# Reading a nanobody interface on a phage antirepressor domain

The target is a phage antirepressor N-terminal domain-containing protein from Escherichia coli, or possibly one domain of it: MNSIAILEAVNTSYVPFNGQQIITAMAAGVAYVAMKPIVENLGMSWSTQQTKLMKQISKFNCVHMNMVAADGKLRKLLCLPLEKLSGWLFSINPEKVRA

The starting nanobody is: QVQLVETGGGLVQPGGSLKLSCAASGSLSSFFLVGWYRQAPGKQRELVATMFFGGITFSEDSVKGRFTISRDNAKNTVYLQMNSLKPEDTAVYYCNAIRLGKGVDFYWGQGTQVTVSS

The predicted pose of the binder on its target:
């Protein structure tokens, strides 16, 4: 069974990067980053990458993070822990990793 | 292009401390992630610590509480403070930086040797 954990954010932060807001949050002592802004910053399809990540939940320790967005609305965002982020970045650009 | 140069490695006794430095030729504030990796003889390179653009950090369990990543943007330098060193920390330590642009750009230093021996 490939169930995804749902966590409640503590200490949500919004960090401007390349004209987008990158969203970070803490949950259970672990730092997470929301993936949609990163995928869009790279010019990639979020719907495609979301589908792929949902098939790789255990590889990247993906979670759904409940948080209040800057506009006051509740959001459920697909997040990765910070420790897995560089590994994900290497995986989507393997030609550059060989260096 | 960005160049990364590590310094601060050396020979140290178990229980000792070292502080590694990684000087960048470009602005560190432009990098999405910076980090330290290490490679021991006969092993694959492994993540030691990483720092996200917004300042939050991660350290691997085997070094948590002993190693601290930090940076000084004015000096364009990333640091790894290593305390309570053990023989199993012996490795070549590499600085890594990741920039997001048209794609993902990865930059690596040449490495600095850390040897922990009695």
């Amino acid at each position: 069974m490939n169930s995804i954990a749902i966590l409640e954010a503590v200490n949500t932060s919004y960090v401007p990067f390349n004209g987008q807001q990158i969203i970070t949050a803490m949950a259970a002592g672990v730092a997470y980053v929301a993936m949609k802004p990163i995928v869009e910053n790279l010019g990639m399809s979020w719907s495609t990458q979301q589908t792929k990540l949902m098939k790789q939940i255990s590889k990247f320790n993906c979670v759904h993070m409940n948080m209040v967005a800057a506009d006051g609305k509740l959001r459920k965002l697909l997040c990765l822990p910070l420790e897995k982020l560089s590994g994900w970045l290497f995986s989507i650009n393997p030609e550059k990793v060989r260096a | 292009q960005v160049q990364l140069v590590e310094t601060g490695g050396g020979l140290v006794q178990p229980g000792g401390s070292l502080k590694l430095s990684c000087a960048a030729s470009g602005s560190l504030s432009s990098f999405f992630l910076v980090g330290w990796y290490r490679q021991a003889p006969g092993k694959q390179r492994e993540l030691v610590a990483t720092m996200f653009f917004g300042g939050i950090t991660f350290s691997e369990d085997s070094v948590k509480g002993r190693f601290t990543i930090s940076r000084d943007n004015a000096k364009n330098t990333v640091y790894l403070q290593m305390n309570s060193l053990k023989p199993e920390d012996t490795a070549v330590y590499y600085c890594n930086a990741i920039r997001l642009g048209k794609g993902v750009d990865f930059y690596w230093g040449q490495g600095t040797q850390v040897t922990v021996s009695s």

The site is largely hydrophobic. On the target, it takes in strand residues V15, F17, I22 and T24, helical residues I38 and L42, and a helical stretch that includes L82, E83, S86, L89 and F90. The nanobody meets it with all three CDR loops and part of its framework. Numbering is sequential along each chain and follows no antibody scheme.

All structures and outcomes here are computed, not measured. Each candidate carries substitutions in the nanobody and is compared with the reference, the best design so far.

## T50Y/F52K/V104D

Problem: In CDR2, T50 touches the target's L82, and F52 lies against its I22, T24 and L82. V104 in CDR3 meets the target's L42 and L89. What follows from enlarging the first and putting charges on the other two?

Solution: Predicted affinity falls sharply, and the complex cannot be modelled reliably. Charges on greasy surfaces may be costly, as may a bulky tyrosine, but their effects cannot be separated.

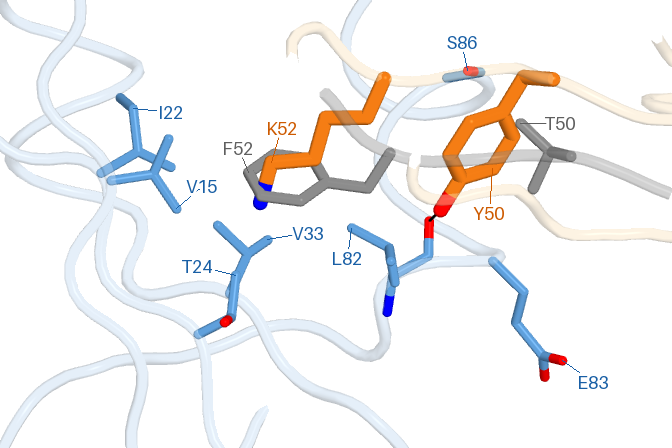
F52K and T50Y near the target's I22, T24 and L82, with old side chains gray, new ones orange and target residues blue. These views use one predicted model apiece and draw its polar contacts as dashes; the description keeps to bonds found in a majority of the models.

## F58L

Problem: F58 in CDR2 rests on the target's L82 and E83. How does leucine compare?

Solution: The predicted effect is strongly negative. Leucine reaches the same residues, and the nanobody's F52 even adds a contact with the target's L85, so the contacts do not explain the drop.

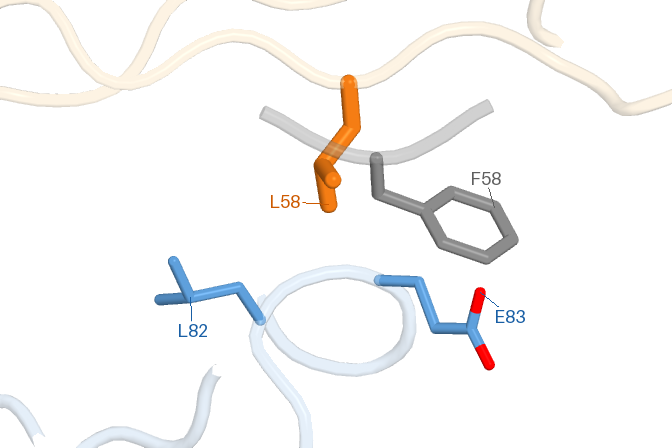
F58L beside the target's L82 and E83.

## K102I

Problem: K102 in CDR3 only grazes the target's L42. What does a hydrophobic side chain do here?

Solution: Predicted affinity is essentially unchanged, and the reference stays. Isoleucine remains just as peripheral, although the nanobody's V104 now touches the target's N93. Position 102 probably lies too far out for this swap to matter.

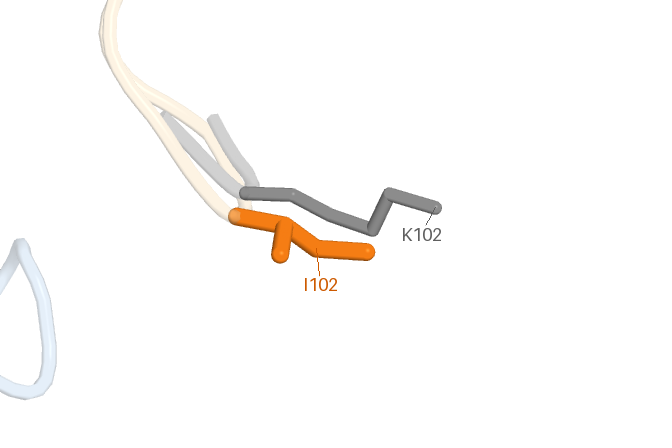
K102I, with no target residue close enough to be drawn.

## F58K/V104P/F106Y

Problem: F58 covers the target's L82 and E83. In CDR3, V104 touches the target's L42 and L89, and F106 its L89 and F90. How do a lysine, a proline and an added hydroxyl fare together?

Solution: This candidate outperforms the start in silico and becomes the reference. Y106 hydrogen-bonds to the backbone of the target's L89 and N93, keeps the old ring contacts, and extends to its N93, K96 and V97. P104 meets the target's L42 and I92, while K58 lies against its E83. Elsewhere, the nanobody's Y37 loses a hydrogen bond to the target's S86. The tyrosine's bonds are a plausible source of the gain, but the credit belongs to the set.

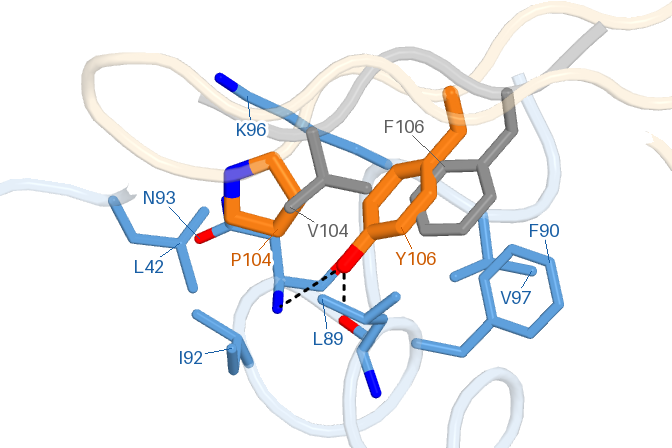
F106Y and V104P among the target's L42, L89, F90, I92, N93, K96 and V97.

## Y106N

Problem: Y106 bonds to the backbone of the target's L89 and N93 and reaches across its F90, K96 and V97. What happens with a shorter polar residue?

Solution: Predicted affinity drops steeply. Asparagine retains only the contact with the target's F90, and the nanobody's W108 loses a hydrogen bond to the target's V97 backbone. Polarity alone seems insufficient without the ring's reach and surface.

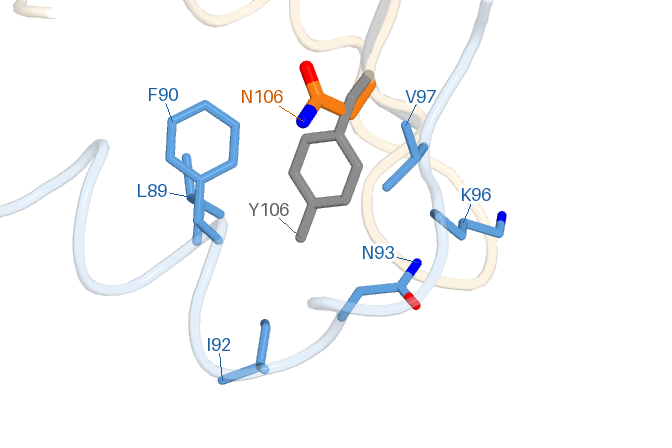
Y106N near the target's L89, F90, N93, K96 and V97.

## F53G/I98L/Y106N

Problem: F53 in CDR2 touches the target's V15, I22, T24, V33 and L82. I98 in CDR3 sits on its L89 and F90, which Y106 also covers. What comes of removing both rings and reshaping the isoleucine?

Solution: The candidate underperforms badly in silico, with no dependable binding geometry. Y106N is already costly alone, so the other substitutions cannot be judged individually.

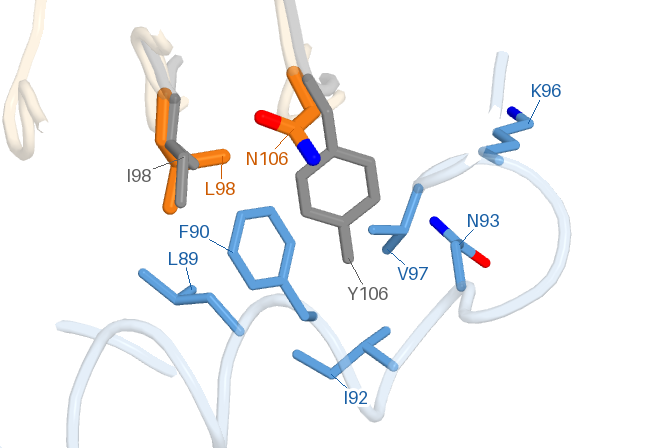
Y106N and I98L, overlaid on the reference pose, near the target's L89, F90 and N93.

## F52L

Problem: In the reference, F52 touches only the target's L82. How does a smaller hydrophobic residue fare in its place?

Solution: Predicted affinity rises, and F52L joins the reference. Leucine keeps the same partner. The framework's Y37 regains its hydrogen bond to the target's S86, and the nanobody's L47 and T50 meet the target's E83 and L82, respectively. Although the nanobody's L33 and F53 give up some contacts, less bulk may let it settle more closely against the helix.

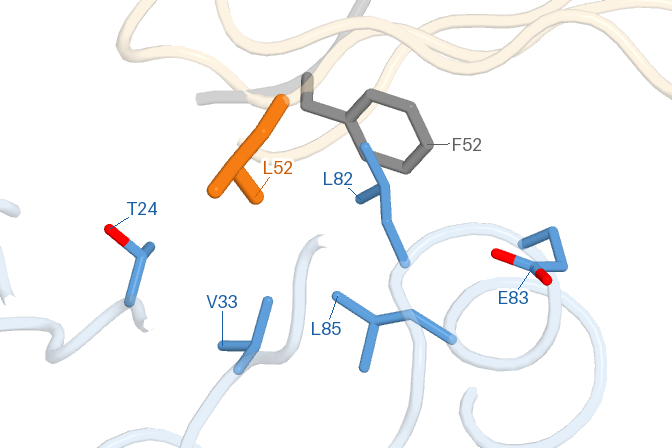
F52L among the target's T24, V33, L82, E83 and L85.

## K58R

Problem: K58 now lies against the target's L82 and E83. What does arginine, also positively charged, do there?

Solution: The predicted effect is negative, and large. Arginine forms a salt bridge with the target's E83, but the nanobody's F53 loses the target's P16 and I22, and its W108 loses the bond to the target's V97 backbone. The new ion pair may come at the cost of fit elsewhere.

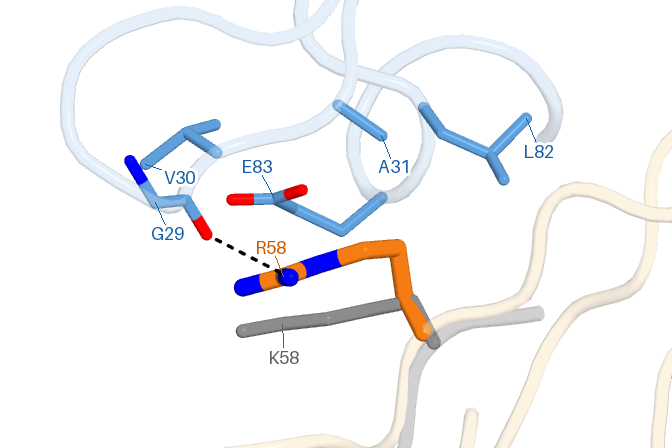
K58R near the target's A31, L82 and E83.

## L33G/F53E/I98N

Problem: L33 in CDR1 touches the target's L85 and S86. F53 covers the target's V15, P16, F17 and I22, and I98 its S86, L89 and F90. How does the interface respond to glycine, glutamate and asparagine?

Solution: Predicted affinity plunges, and the nanobody's placement becomes uncertain. Stripping hydrophobic surface from all three loops at once is the likely cause.

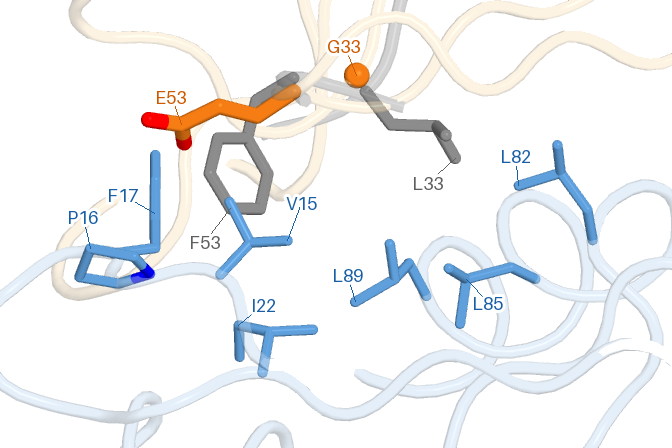
F53E and L33G, overlaid on the reference pose, near the target's V15, F17, I22 and L85.

## L33R/I56T/Y106E

Problem: L33 rests on the target's L85 and S86, I56 in CDR2 on its T24 and L82, and Y106 on its surface from L89 to V97. What is the effect of making all three charged or more polar?

Solution: In silico, this candidate underperforms by a wide margin and yields no trustworthy complex. Glutamate cannot donate tyrosine's hydrogen bond, and arginine probably suits a leucine neighbour poorly, though neither is tested alone.

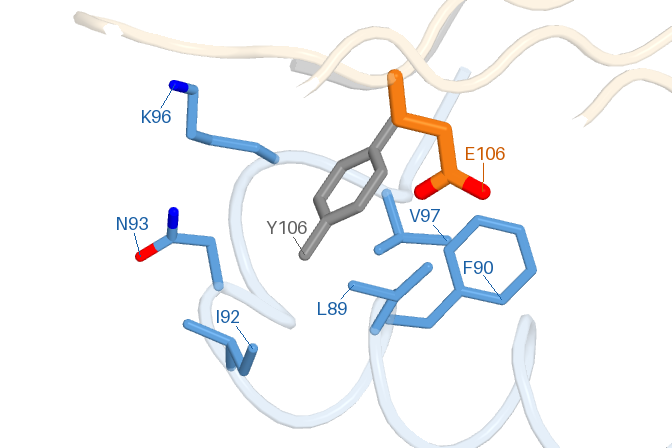
Y106E, overlaid on the reference pose, near the target's L89, F90, N93 and K96.

## F31Y

Problem: F31 in CDR1 just brushes the target's F17. What does a hydroxyl on this ring change?

Solution: The predicted effect is neutral, and F31 is kept. Tyrosine makes the same glancing contact, and its hydroxyl apparently finds no partner on the target.

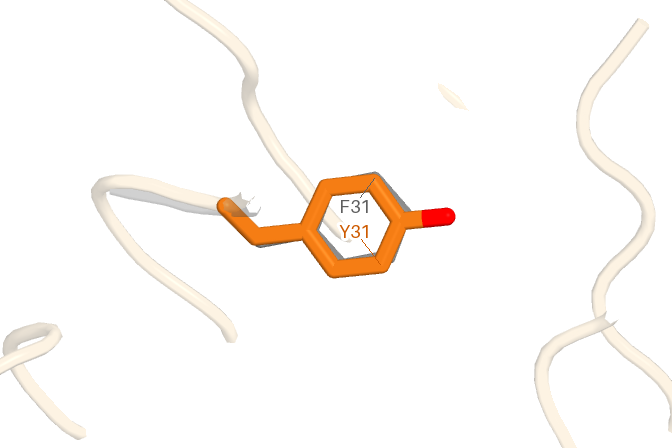
F31Y, with no target residue near enough to be drawn.

## L52I/I98G/Y106H

Problem: L52 touches the target's L82, I98 its S86, L89 and F90, and Y106 bonds to its L89 and N93 backbone. How do an isomer, a glycine and a smaller ring combine?

Solution: Predicted affinity falls a long way, and no reliable arrangement emerges. Shrinking both CDR3 residues probably uncovers the target's L89 and F90. The part played by L52I is unknown.

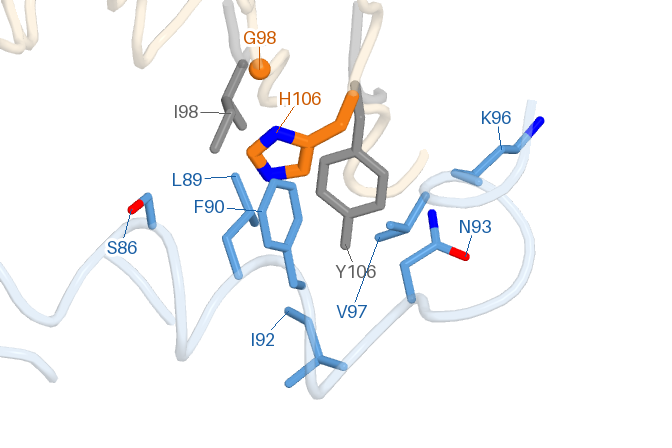
Y106H and I98G near the target's S86, L89, F90 and N93.

## K58H/P104V/Y106F

Problem: K58 touches the target's L82 and E83, P104 its L42 and I92, and Y106 bonds to its backbone. What happens when histidine enters at 58 and both CDR3 positions return to their starting residues?

Solution: The candidate underperforms in silico. H58 keeps lysine's partners, and V104 trades the target's I92 for L89. F106 still covers the target's L89 and F90, but makes no hydrogen bonds and no longer reaches its N93, K96 or V97. This fits a role for the hydroxyl without isolating it.

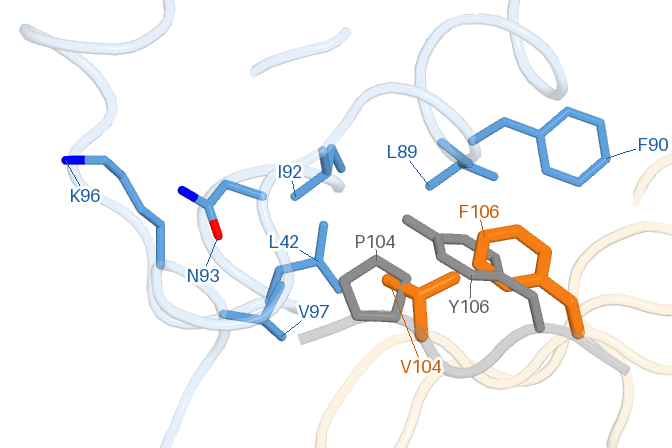
Y106F and P104V among the target's L42, L89, F90, I92 and N93.

## G54A

Problem: G54 in CDR2 hardly touches the target's V15. What difference does a methyl group make?

Solution: The predicted effect is positive, and G54A is carried forward. Alanine now sits against the target's V15, with no other contact changing. It probably fills a small hydrophobic gap and may also stiffen the loop.

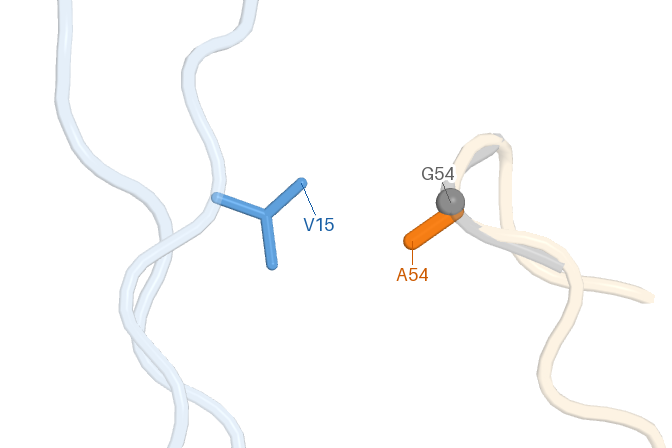
G54A beside the target's V15.

## K58H/P104V/Y106H

Problem: K58 lies against the target's E83, P104 against its L42 and I92, and Y106 bonds to its L89 and N93 backbone. How does valine at 104 fare with histidines at the other two positions?

Solution: Predicted affinity falls. H58 adds the target's L82 and V104 adds its L89. H106 keeps the backbone bond to the target's L89, but loses the one to N93 and the reach to K96 and V97. Histidine may be too short to replace tyrosine, although the accompanying substitutions could contribute.

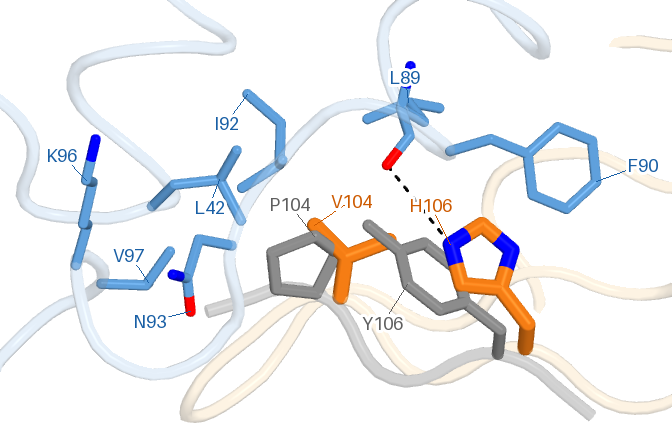
Y106H and P104V near the target's L42, L89, F90, I92 and N93.

## F53L

Problem: F53 rests on the target's V15, F17 and I22. How does leucine do on this strand surface?

Solution: It underperforms phenylalanine in silico. Leucine touches the same residues, and the nanobody's L52 gains the target's V33, but its A54 loses the target's V15. The broader ring may fill this patch better and help position the neighbouring alanine.

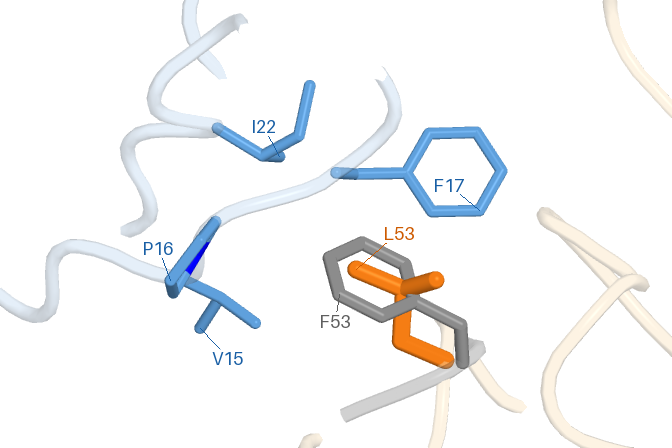
F53L against the target's V15, P16, F17 and I22.

## L52F

Problem: L52 touches the target's L82. With alanine now at 54, what does restoring phenylalanine do?

Solution: Predicted affinity falls markedly. The ring still meets the target's L82, and the nanobody's L33 and F53 regain contacts. However, its Y37 loses the hydrogen bond to the target's S86, and its T50 leaves the target's L82. This mirrors F52L and supports the inference that a ring here hinders a close fit.

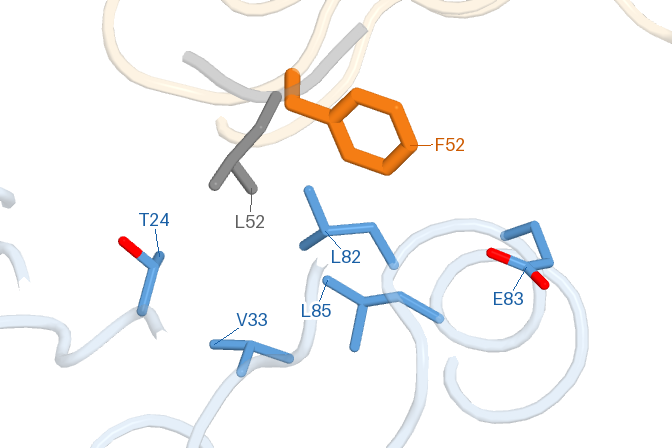
L52F among the target's T24, V33, L82, E83 and L85.

## L100V/G103A/Y106W

Problem: In CDR3, L100 touches the target's F17, N41 and L42, G103 skims its L42 and N93, and Y106 bonds to its backbone. What results from shortening the first and enlarging the others?

Solution: The predicted effect is heavily negative, and the modelled complex is unreliable. Valine has less reach, alanine restricts the loop, and tryptophan lacks the hydroxyl, so any of them could contribute.

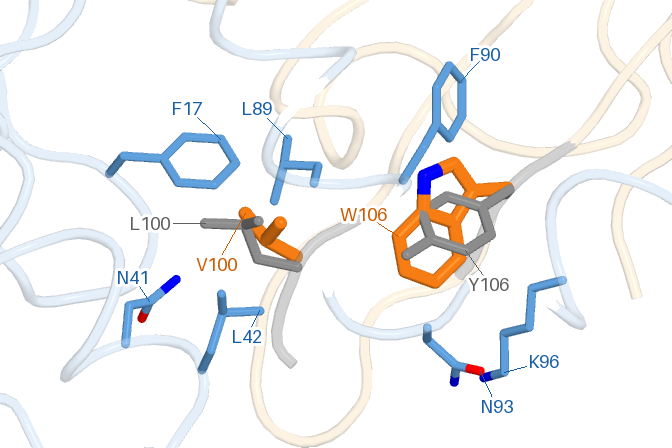
Y106W and L100V near the target's F17, L42, L89, F90 and N93.

## The resulting design

The best design carries F52L/G54A/F58K/V104P/F106Y. It far outperforms the start in silico, and its interface is predicted with confidence.

Its sequence is: QVQLVETGGGLVQPGGSLKLSCAASGSLSSFFLVGWYRQAPGKQRELVATMLFAGITKSEDSVKGRFTISRDNAKNTVYLQMNSLKPEDTAVYYCNAIRLGKGPDYYWGQGTQVTVSS

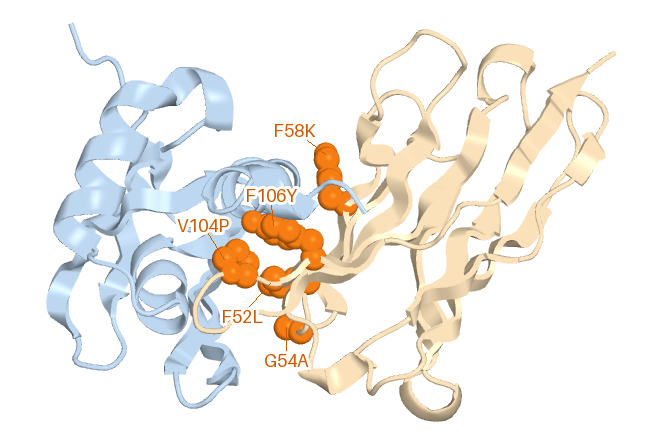
The whole final complex, with the target pale blue, the nanobody pale orange and side chains that differ from the start as orange spheres.

## What this target wants from a binder

The predictions favor a hydrophobic core with well-placed hydrogen bonds. The nanobody's F32, L33, I98 and L100 cover the target's F17, L42, L85 and L89, while its Y37 bonds to the target's S86. At nanobody position 106, they favor tyrosine, whose ring spans the target's L89 and F90 and whose hydroxyl can reach the backbone.

In CDR2, the predictions prefer leucine to phenylalanine at 52, phenylalanine to leucine at 53, and alanine to glycine at 54, next to the target's V15. Lysine at 58 and proline at 104 belong to the favored combination, although neither is introduced alone. Nanobody positions 31 and 102 are indifferent to the substitutions tried.

The predictions argue against asparagine at 106, leucine or arginine at 58, and combinations that put charges or glycines in place of the hydrophobic core. They also caution against judging a side chain by its own contacts, since even a new salt bridge can accompany a poorer modelled fit across the interface.